Mutating a minibinder against a thioesterase domain-containing protein

The target was a thioesterase domain-containing protein, or possibly one domain of it: MSNEEHYRKLERMYASAPCNKYYAPTLQVGDGHAELIIPIRSDFFHSAGAVHGTVYFKALDDAAFFAVSSLVDDVFVLTVSFNIYLTRPISEGKMKSIGRVVHRSQRVFVAESEVVDSKGREIARGSGTFIRSTIPLSPEVNYNSIQ

The starting design was a 94-residue minibinder: GRKVKVDEADNTDEDLRDVEDAYLEGDIVYVIFKSGEILILDLKKISGNVGALVLSSASNYYEVKQFVTLVEYDMILIEIKNLKTQKIYFVIIQ

Structure prediction before any mutation:
């Protein structure tokens, strides 16, 4: 299986994840990096009228997670921990999250991510630690070829 | 028994690795470096104490950056950073 084929399977797996019916994200995976876009909706707002921090974590973690997953072609990856800095509120437009692997070893990966708004301003950043799971990348998790 | 492994980031050459051996005795992890340096991690003292400093036998301070227990995987993951060299090590007990 080529690296390109791996990235496209990861994107299909992500698109079919049940939680993504709600968030409606788009994902592009490359070699040690990933880019994710979440369109802003009022459903994401806390009572003060801006996007709740949970959506920031979704954007940060998924971009970093799939940056790591691009380097792991046999098993699903697990987020162990994630440090988040929420640096600017957002209430319209879209979140664009960019993740990249900054350290890798046999068992442990570290990836960073940054989220920008439609004007290119940073609204969040973070760093996560990831490990391999025991769950195979297979059709059972929607790691699918195009039919 | 439980085994201890130490991951050094982006190290694919054994000759470039700093760590010679690591093992667990009771609640104490010993990390033995090729230099002869010995780092002693008392799991009870560092658990839940992010930012703790541990002084090695070579007078190097190591900061505990993370301590994570993953019960489902029977694993403890400890991130430590040598404050002199800035090198990061992941100590894995499983």
């Amino acid at each position: 299986m080529s690296n390109e084929e791996h990235y496209r399977k990861l994107e299909r797996m992500y698109a079919s994840a049940p939680c993504n019916k709600y968030y409606a994200p788009t994902l592009q995976v490359g070699d040690g990096h990933a880019e994710l876009i979440i369109p802003i909706r009022s459903d994401f707002f806390h009572s003060a009228g801006a996007v709740h921090g949970t959506v920031y974590f979704k954007a940060l973690d998924d971009a970093a997670f799939f940056a790591v997953s691009s380097l792991v072609d046999d098993v699903f990856v697990l987020t162990v921990s994630f440090n988040i800095y929420l640096t600017r509120p957002i209430s319209e437009g879209k979140m664009k999250s960019i993740g990249r692997v900054v350290h890798r070893s046999q068992r442990v990966f570290v990836a960073e991510s940054e989220v920008v708004d439609s004007k290119g301003r940073e609204i969040a950043r973070g760093s996560g630690t990831f490990i391999r799971s025991t769950i195979p990348l297979s059709p059972e998790v929607n790691y699918n070829s195009i039919q | 028994g439980r085994k201890v492994k130490v991951d050094e980031a982006d190290n694919t050459d054994e000759d470039l690795r700093d760590v010679e051996d690591a093992y667990l005795e009771g609640d104490i992890v010993y990390v033995i470096f090729k230099s002869g340096e010995i780092l002693i991690l008392d799991l009870k003292k560092i658990s839940g104490n992010v930012g703790a400093l541990v002084l090695s036998s070579a007078s190097n301070y190591y900061e505990v950056k993370q301590f994570v227990t993953l019960v489902e995987y029977d694993m403890i993951l400890i991130e430590i950073k040598n404050l002199k060299t800035q090198k990061i090590y992941f100590v894995i007990i499983q």

All structures and outcomes here came from computed predictions rather than laboratory measurements.

Round 1 tried A9M, and the predicted binding call was a large gain. Both alanine and methionine at this binder loop position rested against the target's H103. Nearby, the binder's D10 gained a hydrogen bond to H103 and its D7 reached target Q106, while its F90 lost touch with target V110. The longer side chain may have covered the histidine ring better and settled the surrounding loop. A9M became the current lead.

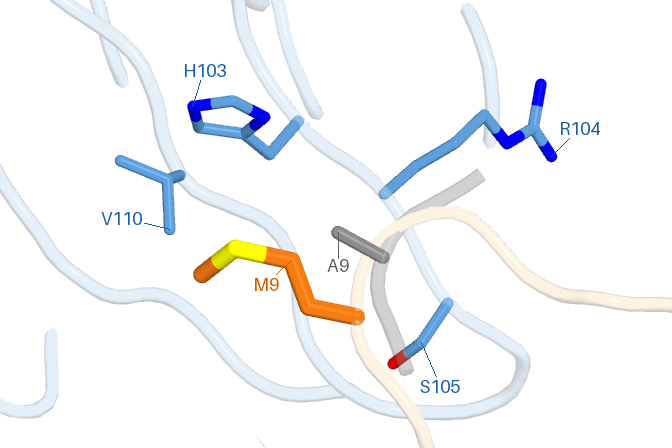
A9M, with the old side chain in gray, the new one in orange, and target residues H103, R104, S105 and V110 in blue. In every panel, a dashed line is a polar contact in that particular model; only those that persist from model to model count as bonds in the text.

After N11V in round 2, the predicted affinity was higher. Asparagine and valine alike only grazed the target's R104, S105 and Q106 from this loop, so the contacts did not explain the gain. The mutation was kept.

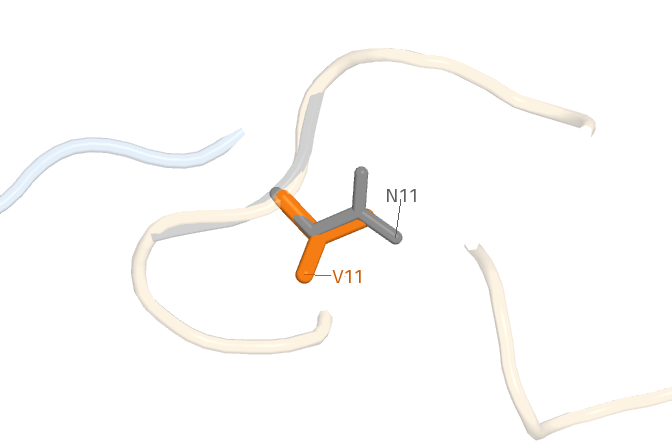
N11V, with no target residue close enough to be drawn.

With L70F in round 3, the binder was expected to lose affinity relative to the current lead. Leucine, on the sixth strand, had only brushed the target's V80, whereas phenylalanine pressed against it. Closer contact was evidently not enough, perhaps because the rigid ring fitted this surface awkwardly. Leucine stayed.

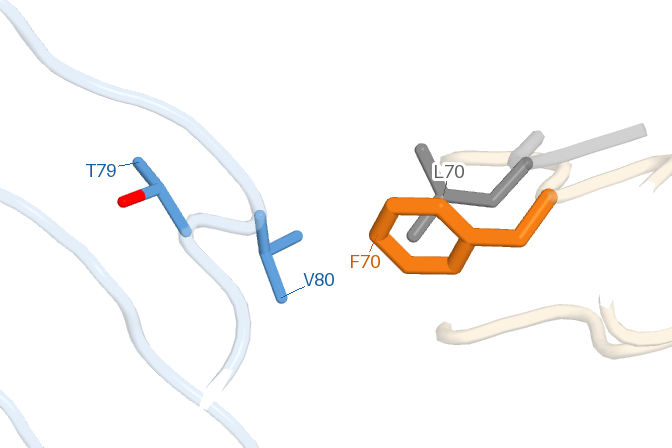
L70F beside target residues T79 and V80.

Round 4 brought L70M, modelled as a probable improvement. Where leucine had skimmed the target's V80, methionine lay against both V80 and L78. A slim, flexible chain could plausibly follow this hydrophobic patch better than branched leucine or bulky phenylalanine. L70M joined the current lead.

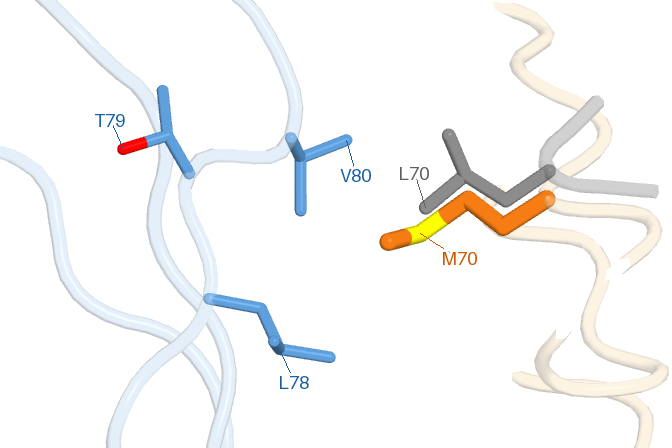
L70M beside target residues L78, T79 and V80.

Relative to the current lead, I92A in round 5 weakened the predicted association. Isoleucine on the eighth strand had touched the target's R107, V108 and I131, and alanine made no lasting contact at all. The binder's D7 also traded a contact with target Q106 for one with V108. Lost hydrophobic packing was the likely cost, and the mutation was dropped.

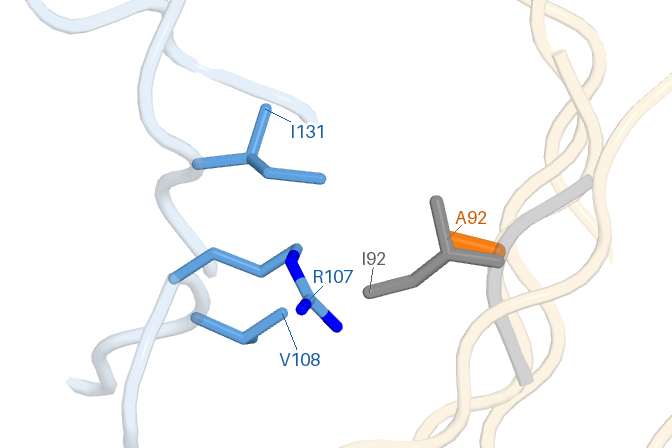
I92A with target residues R107, V108 and I131.

Round 6 paired Y73F with F90T, and the computed binding call was a large loss. Loop position 73 still met the target's L78, and strand position 90 still met its V108. Elsewhere, the binder's D10 lost a hydrogen bond to the backbone of target R104, though new contacts appeared, including a hydrogen bond from binder R17 to target Q106. Removing either the tyrosine hydroxyl or the large ring at 90 could have mattered, but the round could not separate them. Neither mutation was kept.

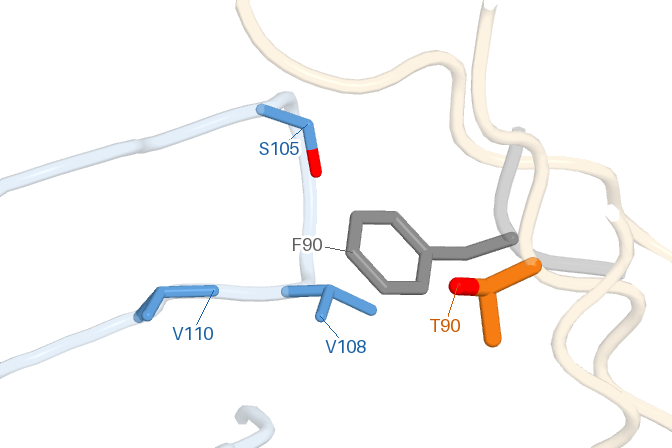
F90T with target residues S105, V108 and V110.

After D7Y in round 7, the predicted affinity was far lower. Aspartate on the first strand had formed a salt bridge with the target's R107 and hydrogen bonds to S105 and the backbone of Q106, R107 and V108. The tyrosine variant could not be placed reliably on the target, so its contacts were unknown. A compact carboxylate is well suited to gathering hydrogen bonds from a loop, a job that a large neutral ring probably could not do. Aspartate stayed.

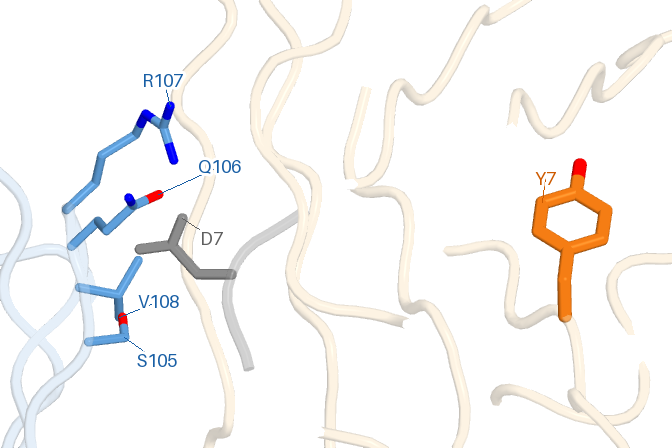
D7Y laid onto the earlier design's pose, with target residues S105, Q106, R107 and V108.

Round 8 made the reversion M9A, and the binder was predicted to lose affinity against the current lead. Alanine still touched the target's H103, but contacts shifted elsewhere: among other changes, binder M70 moved from target L78 to I131, and binder I92 lost I131. Together with round 1, this suggested that methionine influenced how the wider interface sat. M9 was retained.

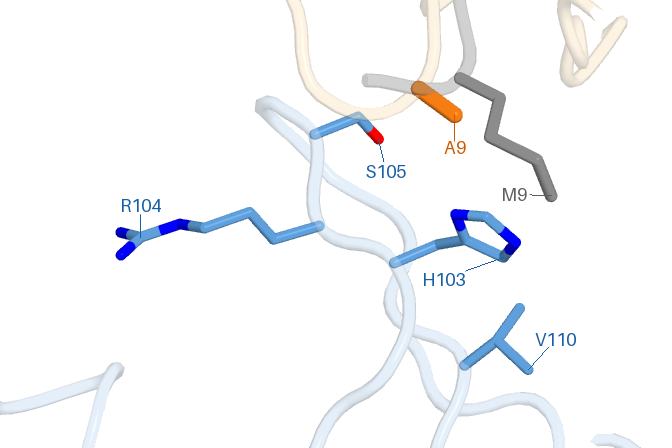
M9A with target residues H103, R104, S105 and V110.

K5Y, in round 9, was modelled as a probable wash. Lysine on the first strand had leaned on the target's R107 despite their shared positive charge. Tyrosine kept the contact without the like charge, which suggested that the repulsion had cost little. The current lead was unchanged.

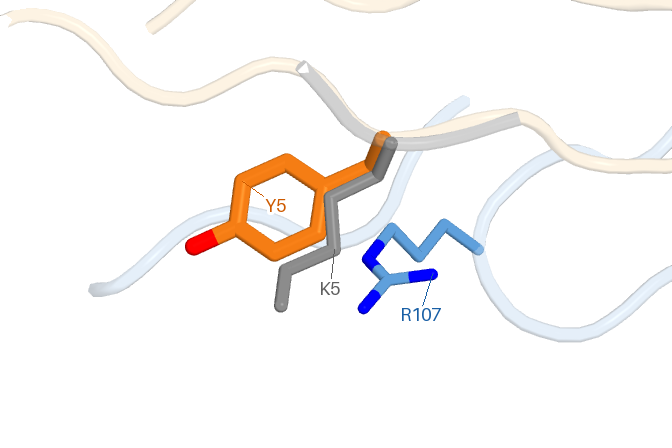
K5Y beside target residue R107.

In round 10, M9E and D10N together greatly weakened the predicted association relative to the current lead. Glutamate stayed against the target's H103 and added a hydrogen bond to it, while asparagine preserved aspartate's contacts with target H103 and R104. The contacts therefore offered no clear explanation. Partly burying a charge at 9 or removing one at 10 might have been costly, but neither was tested alone. Both were discarded.

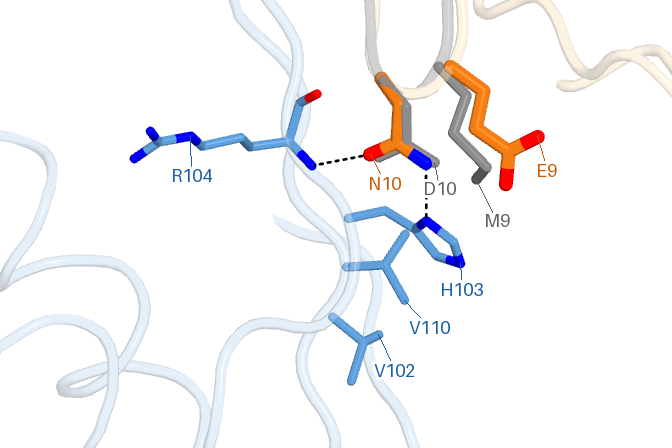
M9E and D10N with target residues V102, H103, R104 and V110.

The predicted binding call for D15N in round 11 was no change. Neither side chain at this loop position held a contact with the target, so its charge probably mattered little. The binder's L77 picked up target V108 without evident benefit, and D15 stayed.

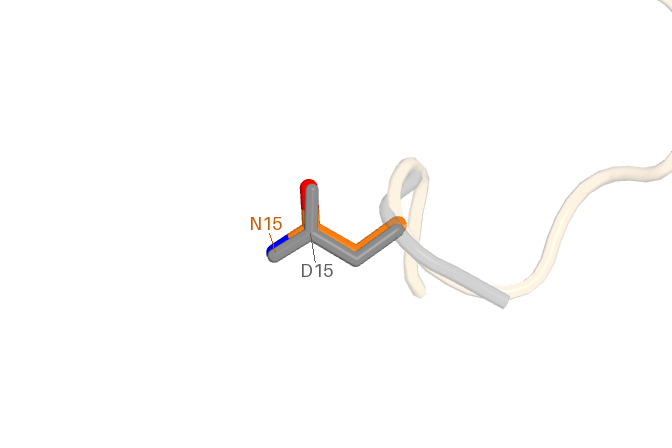
D15N, with no target residue near enough to be shown.

After I92V in round 12, the computed affinity was about the same. Valine gave up isoleucine's contacts with the target's R107 and V108 but held on to I131, and binder L77 came against V108. Set beside the alanine result, this suggested that position 92 could shrink as long as it still reached the hydrophobic surface. The current lead kept isoleucine.

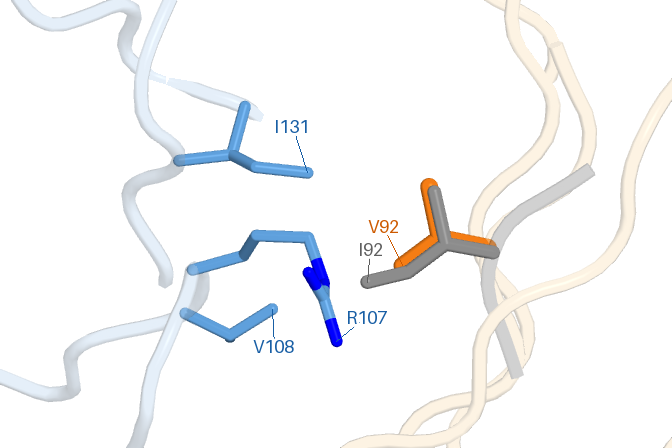
I92V with target residues R107, V108 and I131.

With R17S and I38K in round 13, the binder was expected to gain affinity over the current lead. The loop arginine had only brushed the target's Q106, and serine made no lasting contact. Position 38, on the fourth strand, made none before or after. Elsewhere, binder T12 settled against target R104 and binder L77 against target V108. The benefit seemed indirect and could not be assigned to either mutation. Both were carried forward.

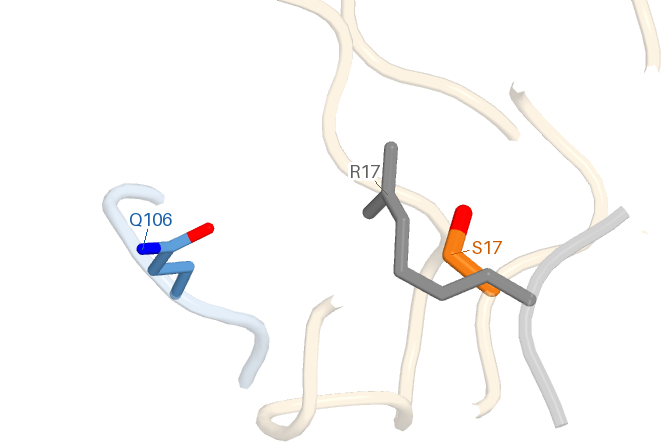
R17S near target residue Q106.

Round 14 tried L77R, modelled as a probable impairment, and a large one. Leucine on the seventh strand had nestled against the target's V80 and V108, whereas the arginine variant had no dependable bound arrangement. Those valines offered nothing to offset a buried charge, which was the likely problem. Leucine remained.

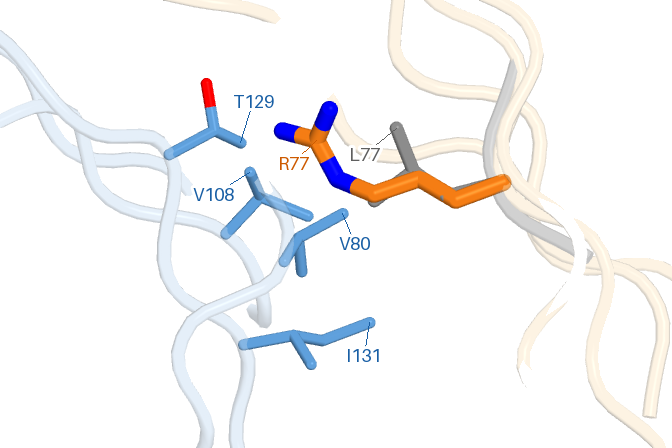
L77R laid onto the earlier design's pose, with target residues V80, V108, T129 and I131.

Relative to the current lead, E8Y in round 15 greatly weakened the predicted association. Both glutamate and tyrosine at this first-strand position made only glancing contact with the target's S105, leaving the loss unexplained. Glutamate was kept.

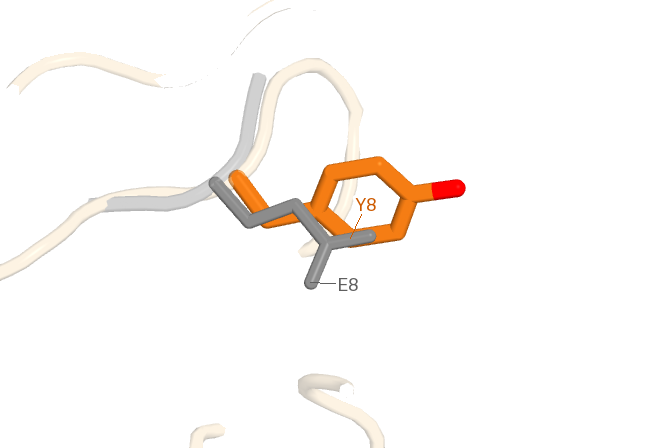
E8Y, with no target residue close enough to appear.

For D7H in round 16, the computed binding call was a loss. Histidine still lay against the target's R107 but had neither aspartate's salt bridge nor its hydrogen bonds. Binder K5 also lost target R107, and binder M70 lost target L78. New contacts from the binder's E14 and Q94 to the target's Q106 and R107, respectively, apparently did not compensate. The mutation was dropped.

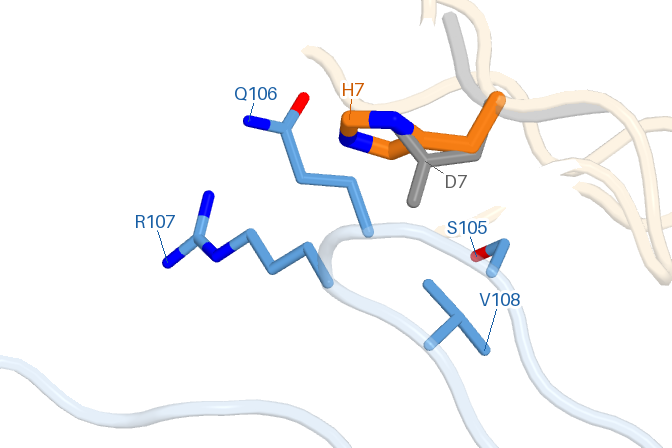
D7H with target residues S105, Q106, R107 and V108.

After D7S in round 17, the predicted affinity was far lower. Serine hydrogen-bonded to the side chain and backbone of the target's R107, but the salt bridge and the rest of aspartate's network were gone. Binder L77 and I92 also lost target V108 and I131, respectively. With small and large replacements all faring worse, aspartate's combination of charge and shape seemed to be what counted, and it stayed.

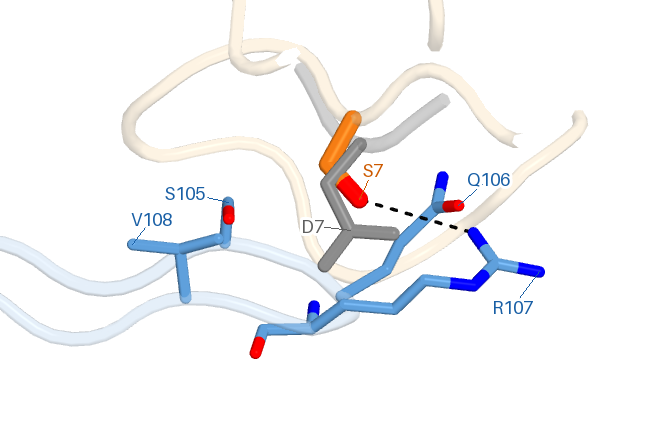
D7S with target residues S105, Q106, R107 and V108.

The best design overall was the lead from round 13, carrying A9M, N11V, R17S, I38K and L70M. It was predicted to bind far better than the starting design, and its interface was modelled with confidence.

Its sequence was: GRKVKVDEMDVTDEDLSDVEDAYLEGDIVYVIFKSGEKLILDLKKISGNVGALVLSSASNYYEVKQFVTMVEYDMILIEIKNLKTQKIYFVIIQ

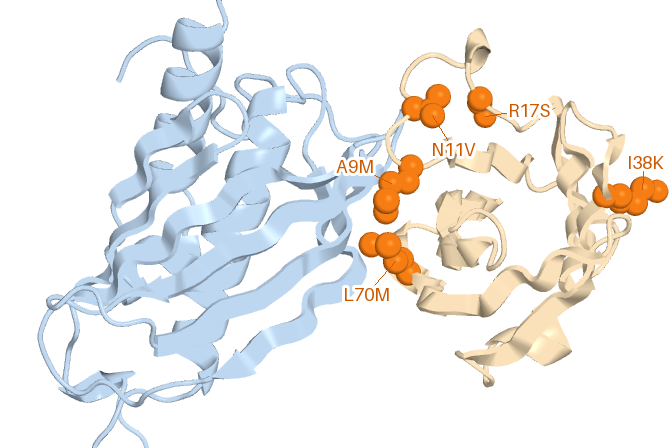
The final complex, with the target in pale blue, the binder in pale orange and the side chains that differ from the start as orange spheres.

Taken together, the predictions favored a binder with a polar grip on the target's S105 to R107 loop and a hydrophobic face against the neighboring strands. The grip called for aspartate at binder position 7. Beside it, methionine was preferred to alanine at 9, against target H103, while binder D10 hydrogen-bonded to H103 and the R104 backbone. The hydrophobic face did best with flexible methionine at 70 over target L78 and V80, leucine at 77 against target V80 and V108, and isoleucine or valine at 92 reaching target I131. The binder's Q66, V68 and M75 also lined the final interface but were never varied.

The predictions argued against replacing the binder's D7, or placing a rigid ring at 70, a charged arginine at 77 or a side chain as short as alanine at 92. They also disfavored M9E with D10N and Y73F with F90T, each tested only as a pair. For reasons the contacts left unclear, they favored glutamate over tyrosine at 8, valine at 11, and serine at 17 together with lysine at 38.